Side-chain replacements in a minibinder against an HPt domain-containing protein

The target is an HPt domain-containing protein with the sequence: MIDWARVRELRDEIGEEEFREVVTLFLDEMETSLSRLEPDATAQRAESDLHFLKGSSLNLGFSDLASLCQRGERAAATGAPETVTPEEVRRLYSASKAEFMAQMPAQLGV

The starting minibinder has the sequence: SEARERRRIRLPPEVMELLREVAEALGAEELAEEVEGEVTVSVARRVIRELIRLAFRRGNQPALRKALRALKRFRESV

Modelled complex:
């Protein structure tokens, strides 16, 4: 669910003192984007939103969420934006965030 | 510490250049202008964090990587 090698890379890039603050900034921005997902969005809008969420997920190592967003982005690009629903995306985000927070002490020593 | 945050500094040239490039890429040049010359550590930290947030919000990966590098170099300098 989480690519901890990517998460450690982020921590090493910015330093431990700033790491939690930067992660909080990233999570806040993702949650704002997730709140704007609409079940009846046009294919173009769904593709754009899921493209952004895919990239953001990769920055945090949320690899399962990134894969879901990629599948939804591709489905929207072929005219089937309903293939991956906002509820599915929000549910996997919540599970990913919960696992990230629970495992962070063991994986990062924080 | 609060005393460290009020300390006045001039950002290293490499940090300043990274911030200018990030700000230009994001259309936020006024943020880089806030930290030209002598500024407090607190102001510099705030501007760098704002550029990180903006790059992430925009999905601009090259700008985000530069902003994170700027943060790292800034922390090494203070």
């Amino acid at each position: 669910m989480i690519d901890w090698a990517r998460v450690r890379e982020l921590r090493d890039e910015i330093g431990e003192e700033e790491f939690r603050e930067v992660v909080t900034l990233f999570l806040d921005e993702m949650e704002t984007s997730l709140s704007r997902l609409e079940p009846d969005a046009t294919a173009q809008r769904a593709e754009s939103d899921l493209h952004f969420l895919k990239g953001s997920s990769l920055n945090l190592g949320f690899s399962d969420l990134a894969s879901l967003c990629q599948r939804g982005e591709r489905a929207a690009a072929t005219g089937a934006p309903e293939t991956v629903t906002p509820e599915e995306v929000r549910r996997l985000y919540s599970a990913s965030k919960a696992e990230f927070m629970a495992q962070m002490p063991a994986q990062l020593g924080v | 510490s609060e005393a460290r945050e009020r300390r006045r500094i001039r950002l290293p040239p490499e940090v300043m250049e990274l911030l200018r490039e990030v700000a230009e890429a994001l259309g936020a040049e006024e943020l880089a202008e806030e930290v030209e010359g002598e500024v407090t550590v607190s102001v510099a930290r705030r501007v760098i964090r704002e550029l990180i947030r903006l790059a992430f919000r925009r999905g601009n990966q090259p700008a985000l990587r530069k902003a994170l590098r700027a943060l790292k170099r800034f922390r090494e300098s203070v």

All structures and binding outcomes described here are computed predictions, with no measurement behind them.

1. Against the target, the R57S/L68D/R69K variant is predicted to perform far worse than the starting design, which remains the parent. No reliable complex emerges. In the parent, binder R57 forms a salt bridge with target E29, and binder L68 rests on target I14. Removing the bridge and putting a carboxylate near acidic target E13 could both hurt, but their effects cannot be separated.

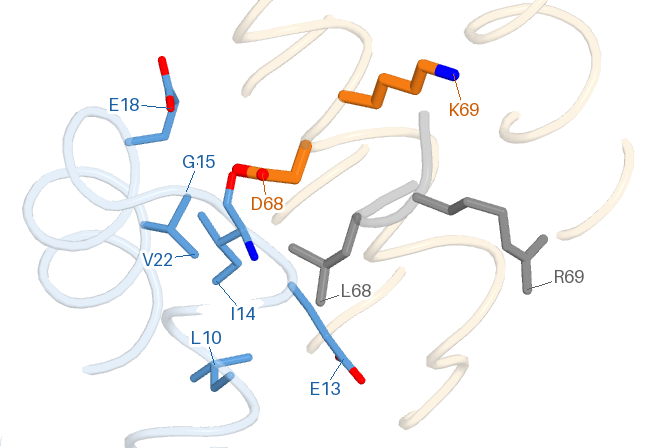
L68D and R69K near target E13, I14 and E18, with old side chains in gray, new ones in orange and target residues in blue. Throughout, dashed lines are the polar contacts of just the one model drawn; a bond that most other predictions lack is treated as absent in the text.

2. Predicted affinity following R57K turns out essentially unchanged, and the parent is kept. The lysine still lies against target E29 but does not form the arginine's salt bridge, and binder R75 stops packing against target E17. The bridge from position 57 therefore seems dispensable.

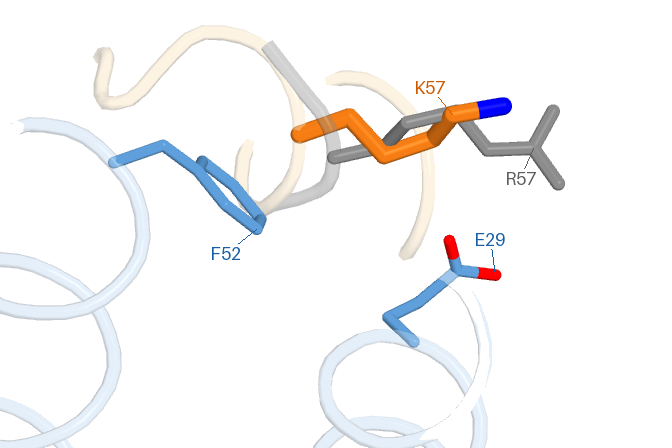
R57K beside target E29 and F52.

3. The F56Y/L64W variant's computed affinity is lower than the parent's. Binder Y56 gains a hydrogen bond to target S56 and contact with F52, but loses the phenylalanine's contacts with target M30 and N59. Binder W64 keeps target F26 and reaches N59. The larger side chains may fit this shared patch poorly, and neither is retained.

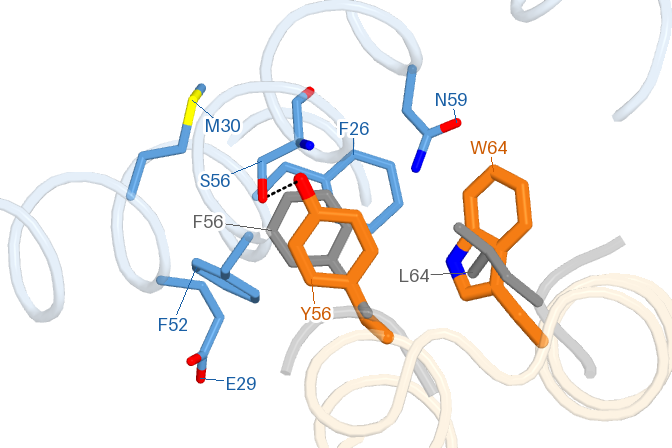
F56Y and L64W among target F26, E29, M30, F52, S56 and N59.

4. Taken alone, L64F is predicted to bind the target less well, so leucine stays. The phenylalanine adds target L10 and N59 to the existing contact with F26. Other contacts appear too, but binder R57 now sits close to the like-charged target R36. A ring at position 64 may disturb the surrounding fit even while touching more of the target.

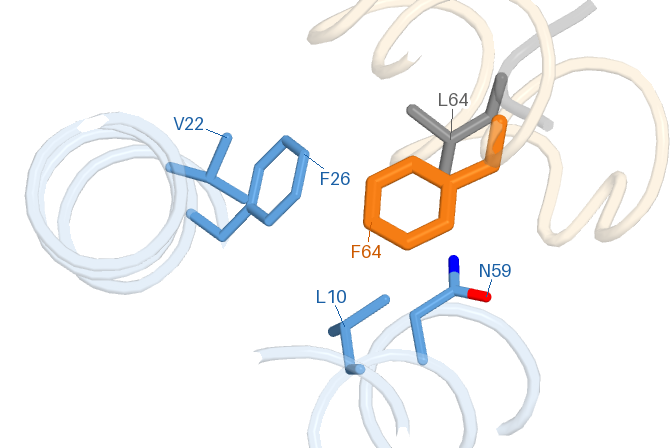
L64F with target L10, V22, F26 and N59.

5. On this prediction, R57Y/K72Y would make binding weaker, and the parent stands. Binder Y57 gives up target E29 and only grazes F52, while binder position 72 moves from target E13 to I14 and G15. Since R57K tolerates losing the salt bridge, the cost more plausibly lies in lost packing or reduced positive charge against an acidic surface.

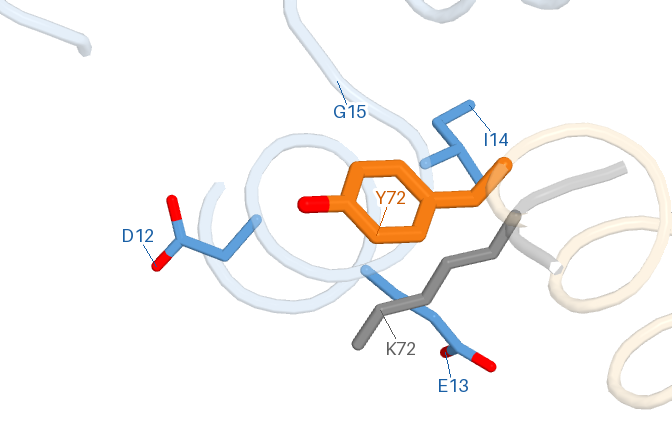
K72Y beside target D12, E13, I14 and G15.

6. Against the target, the L68K variant is predicted to perform better and becomes the parent. Lysine preserves leucine's contact with target I14 and adds packing and a salt bridge with target E13. It seems suited to this boundary, offering a hydrocarbon stem to the nonpolar residue and a charged tip to the acidic one. Elsewhere, binder R49 switches its salt bridge from target E21 to E18.

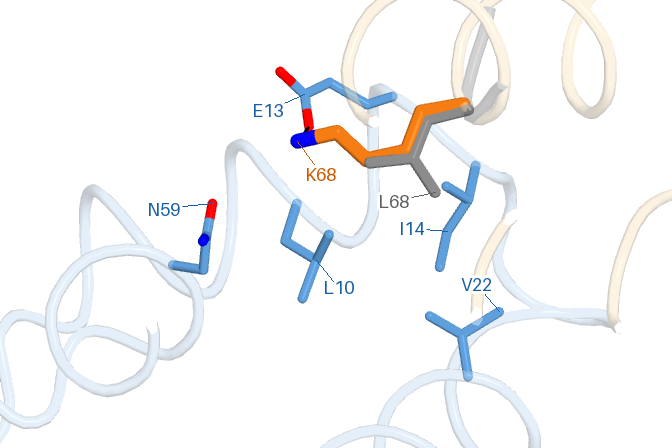
L68K with target L10, E13, I14 and V22.

7. Modelled affinity following F56V/G59D turns out lower, and both replacements are dropped. Valine keeps target F26 and E29 but does not reach M30, S56 or N59 as the phenylalanine does. Binder position 59, in a loop, only skims the target as either glycine or aspartate. Loss of the ring is the likelier cause, although it is not tested alone.

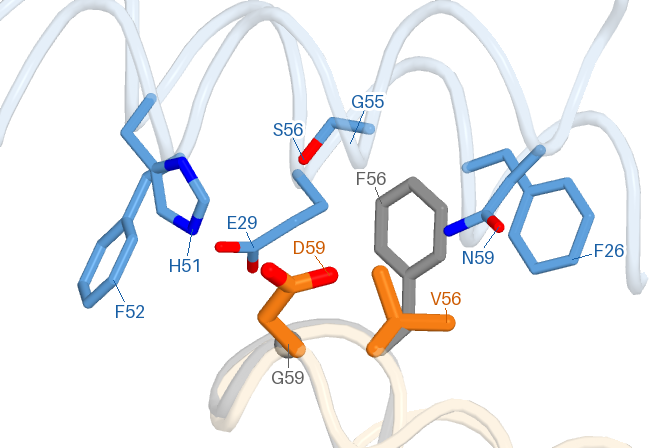
F56V and G59D near target F26, E29, H51, F52 and G55.

8. The L64E/K68I/K72A variant's predicted affinity is higher than the parent's, and all three replacements are carried forward. The binder shifts on the target. Its E64 keeps contact with target F26 and adds a hydrogen bond to N59. Binder I68 trades target E13 for V22 while holding I14, and position 72 moves from target E13 to E18. The new hydrogen bond and nonpolar packing may outweigh the lost salt bridges to target E13 and E18, but no single replacement can take the credit.

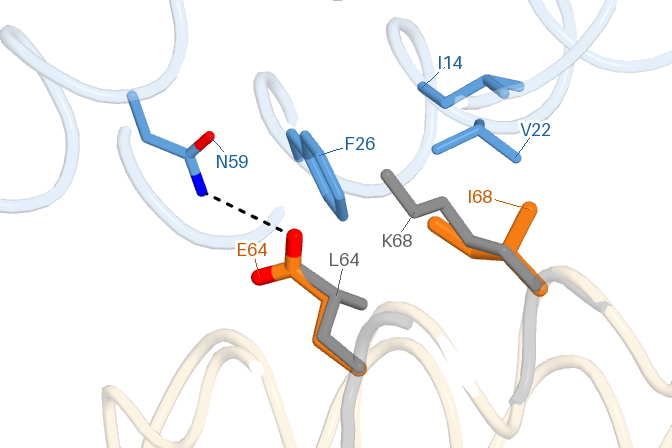
K68I and L64E with target I14, V22, F26 and N59, the old binder laid onto the new pose.

9. With R49E/R53M/R65F, the design is expected to bind far worse, and the parent is kept. The variant cannot be placed on the target with confidence. In the parent, binder R49, R53 and R65 form salt bridges with target E21, E29 and E13, respectively. Removing all these positive charges, and reversing one, probably spoils the match to the acidic face.

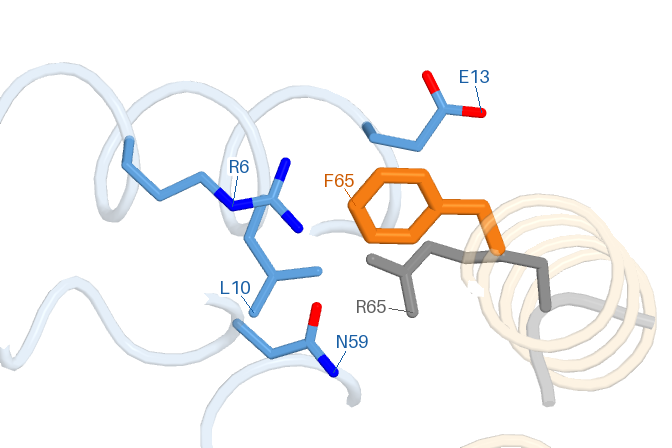
R65F near target R6, L10, E13 and N59.

10. On this prediction, R49K/E64L/I68M would make binding much weaker, so it is set aside. Binder K49 keeps the salt bridge to target E21 but loses L25. Binder L64 cannot hydrogen bond to target N59, though binder Q61 now does, and binder M68 leaves target I14 and V22 for L10. Poorer nonpolar packing may contribute, as may the loss of the bridge between binder R65 and target E13.

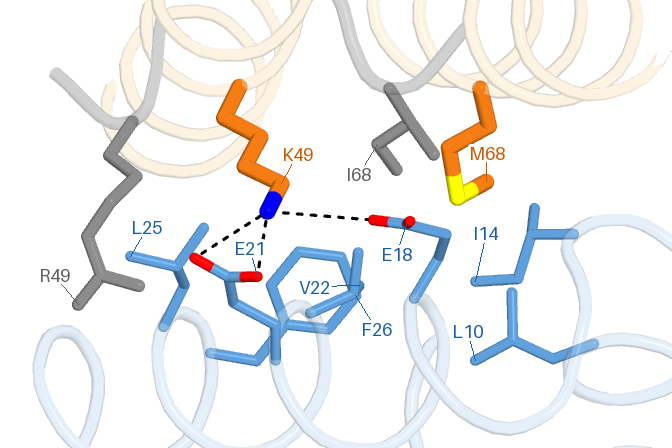
R49K and I68M with target L10, I14, E21, V22 and L25.

11. Against the target, the R49Q/Q61D/I68L/R75G variant is predicted to perform far worse than the parent, which stays. With no dependable complex, only the old contacts offer clues. Binder R49 pairs with target E21, and binder R75 with target E18 and E21. Losing both arginines while adding an aspartate may weaken electrostatic attraction, and glycine could also loosen the binder's last helix.

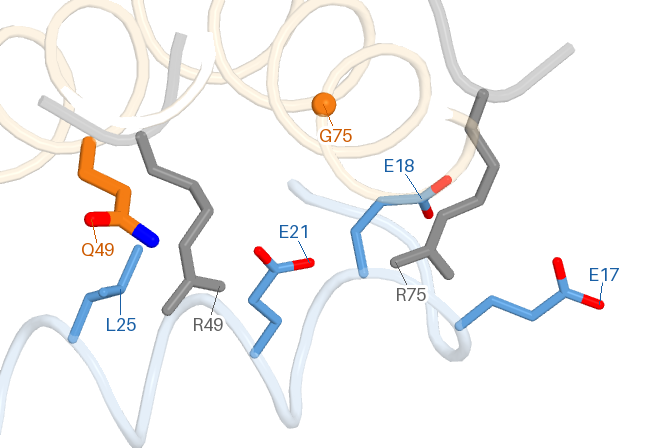
R49Q and R75G near target E17, E18, E21 and L25.

12. Computed affinity following I68K/R75S turns out higher, giving a new parent. Binder K68 regains the salt bridge to target E13 and keeps I14, although it lies near the like-charged target R6. Binder S75 hydrogen bonds to target E17 and E18 without the arginine's salt bridges, while binder R45 and R49 now pair with target E18. The result agrees with variant 6, though the serine's share is unknown.

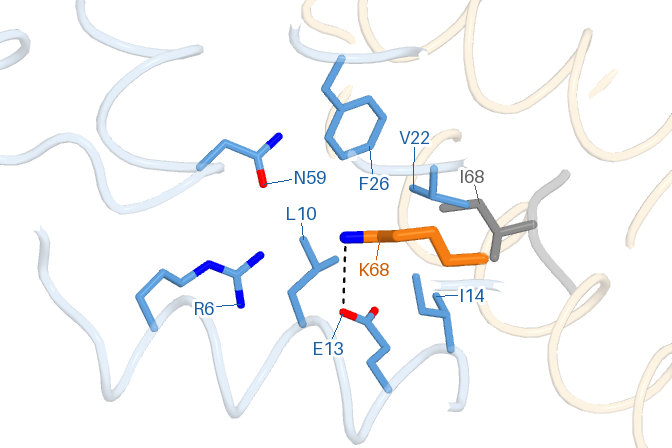
I68K among target R6, L10, E13, I14 and V22.

13. The R45Y/R53V/A72F/S75K variant's modelled affinity is far lower than the parent's, and it is not retained. Its binding arrangement is uncertain. The replacements remove the salt bridges from binder R45 to target E17 and E18 and from binder R53 to target E29, and put a bulky ring where alanine meets target I14. The serine that hydrogen bonds to the target also goes. Any of these could contribute.

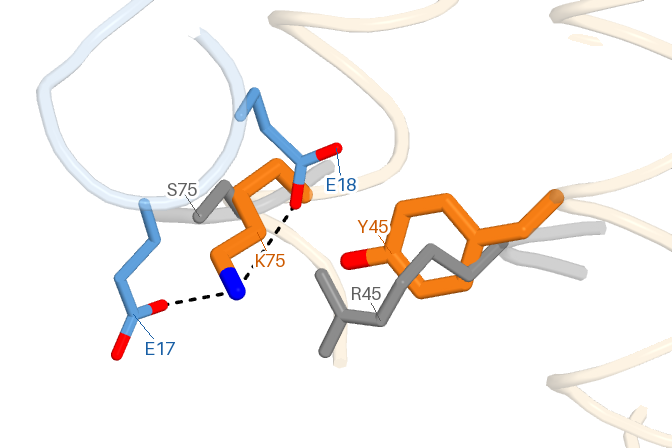
S75K and R45Y beside target E17 and E18.

14. With R49L alone, the design is predicted to bind about as well as before, and the parent is unchanged. Leucine keeps the arginine's packing against target E21 and L25 but loses its salt bridge to E18, while binder R45 gains a bridge to target E21. Charge at position 49 thus appears optional when packing is preserved and a neighbor serves the nearby glutamates.

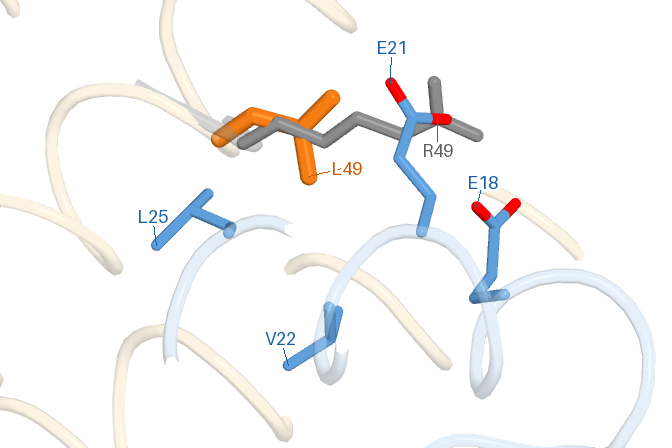
R49L with target E18, E21, V22 and L25.

15. On this prediction, L71F would make binding much weaker, so leucine is kept. Binder L71 lies against target E18 in the parent, whereas the variant yields no trustworthy complex. That modest contact does not explain so large a loss. One possibility is that a rigid ring lacks room here and keeps the helices from seating together.

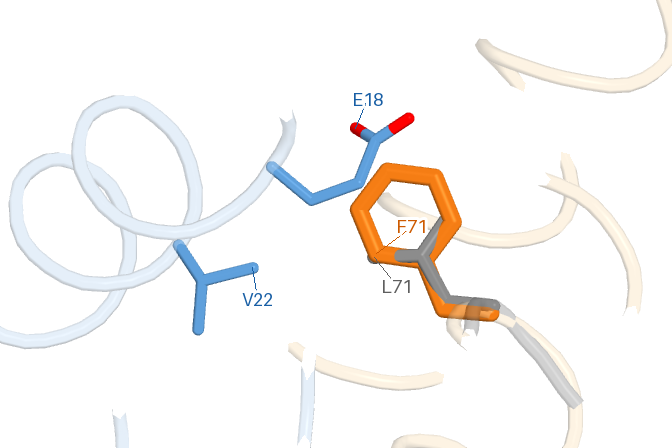
L71F near target E18 and V22, with the variant laid onto the parent's pose.

16. Against the target, the R49Y/F56Y/Q61F/A72K variant is predicted to perform far worse, leaving the parent in place. No clear docking emerges, so the cause is unresolved. In the parent, binder F56 nestles among target F26, E29, M30, S56 and N59, while binder Q61 has no lasting contact. An added hydroxyl at position 56 may be unwelcome, as variant 3 also suggests, but the other replacements could matter as much.

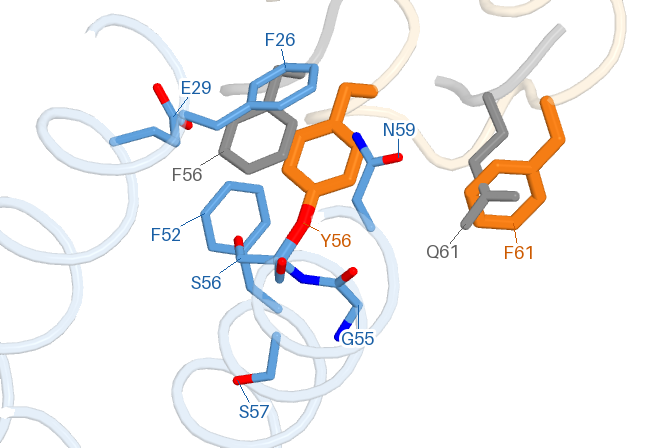
F56Y and Q61F near target F26, E29, F52, S56 and N59.

17. Predicted affinity following R49L/E64L/R69K/A72K turns out higher, and this variant becomes the parent. Binder K72 keeps alanine's contact with target I14 and adds a hydrogen bond to the backbone of target D12. Binder L64 stays on target F26, with binder Q61 taking over the hydrogen bond to target N59. Binder L49 packs as in variant 14, K69 makes no lasting contact, and S75 loses its hydrogen bonds to the target. Since R49L alone is neutral, positions 64 and 72 are plausible sources of the gain, though neither is isolated.

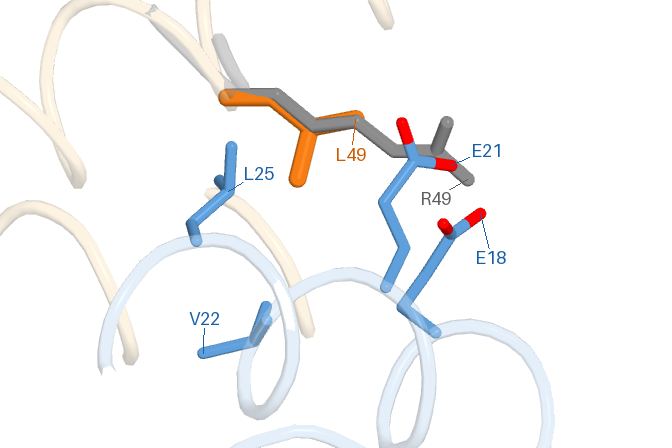
R49L beside target E18, E21, V22 and L25.

18. The R4H/L71Y variant's computed affinity is far lower than that of the parent, which is kept. Binder H4 loses the arginine's salt bridge to target E17. Binder Y71 retains target E18, reaches V22 and hydrogen bonds to E21, but binder R45 loses its packing against target E18 and its bridge to E21. Together with L71F, this suggests that a ring at position 71 is disruptive, although R4H may share the cost.

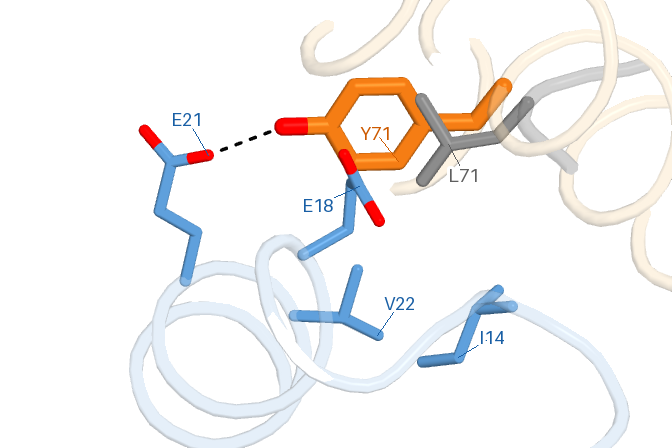
L71Y among target I14, E18, E21 and V22.

The best design overall is variant 17, which is predicted to bind far better than the starting design and differs from it by R49L/L68K/R69K/R75S.

Its sequence is: SEARERRRIRLPPEVMELLREVAEALGAEELAEEVEGEVTVSVARRVILELIRLAFRRGNQPALRKAKKALKRFSESV

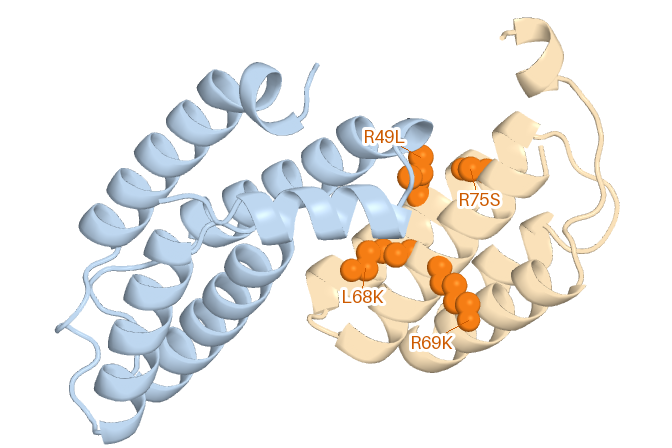
The whole final complex, with the target in pale blue, the binder in pale orange and the side chains that differ from the start as orange spheres.

The predictions favor a binder whose two contacting helices offer a nonpolar center bordered by positive charge. At the center, binder F56 spans target F26, E29, M30, S56 and N59, binder I52 covers target V22 and F26, and binder L64 also meets target F26. Leucine suits binder position 71, against target E18, and suffices at 49, against target E21 and L25. Glutamate at binder position 64 is also accommodated, and either it or binder Q61 can hydrogen bond to target N59.

Around the edge, the predictions favor long, basic side chains. Binder R4 pairs with target E17, binder R45 with target E18 and E21, and binder R53 and R57 with target E29, although lysine serves about as well at 57. Binder K68, which joins packing against target I14 to a salt bridge with E13, is the only replacement predicted to help on its own. Binder K72 adds a hydrogen bond to the backbone of target D12.

The predictions disfavor aromatic rings at binder positions 64 and 71. On the less direct evidence of combined replacements, they also argue against valine or tyrosine at 56, acidic residues at 49 or 68, and removing several interface arginines at once.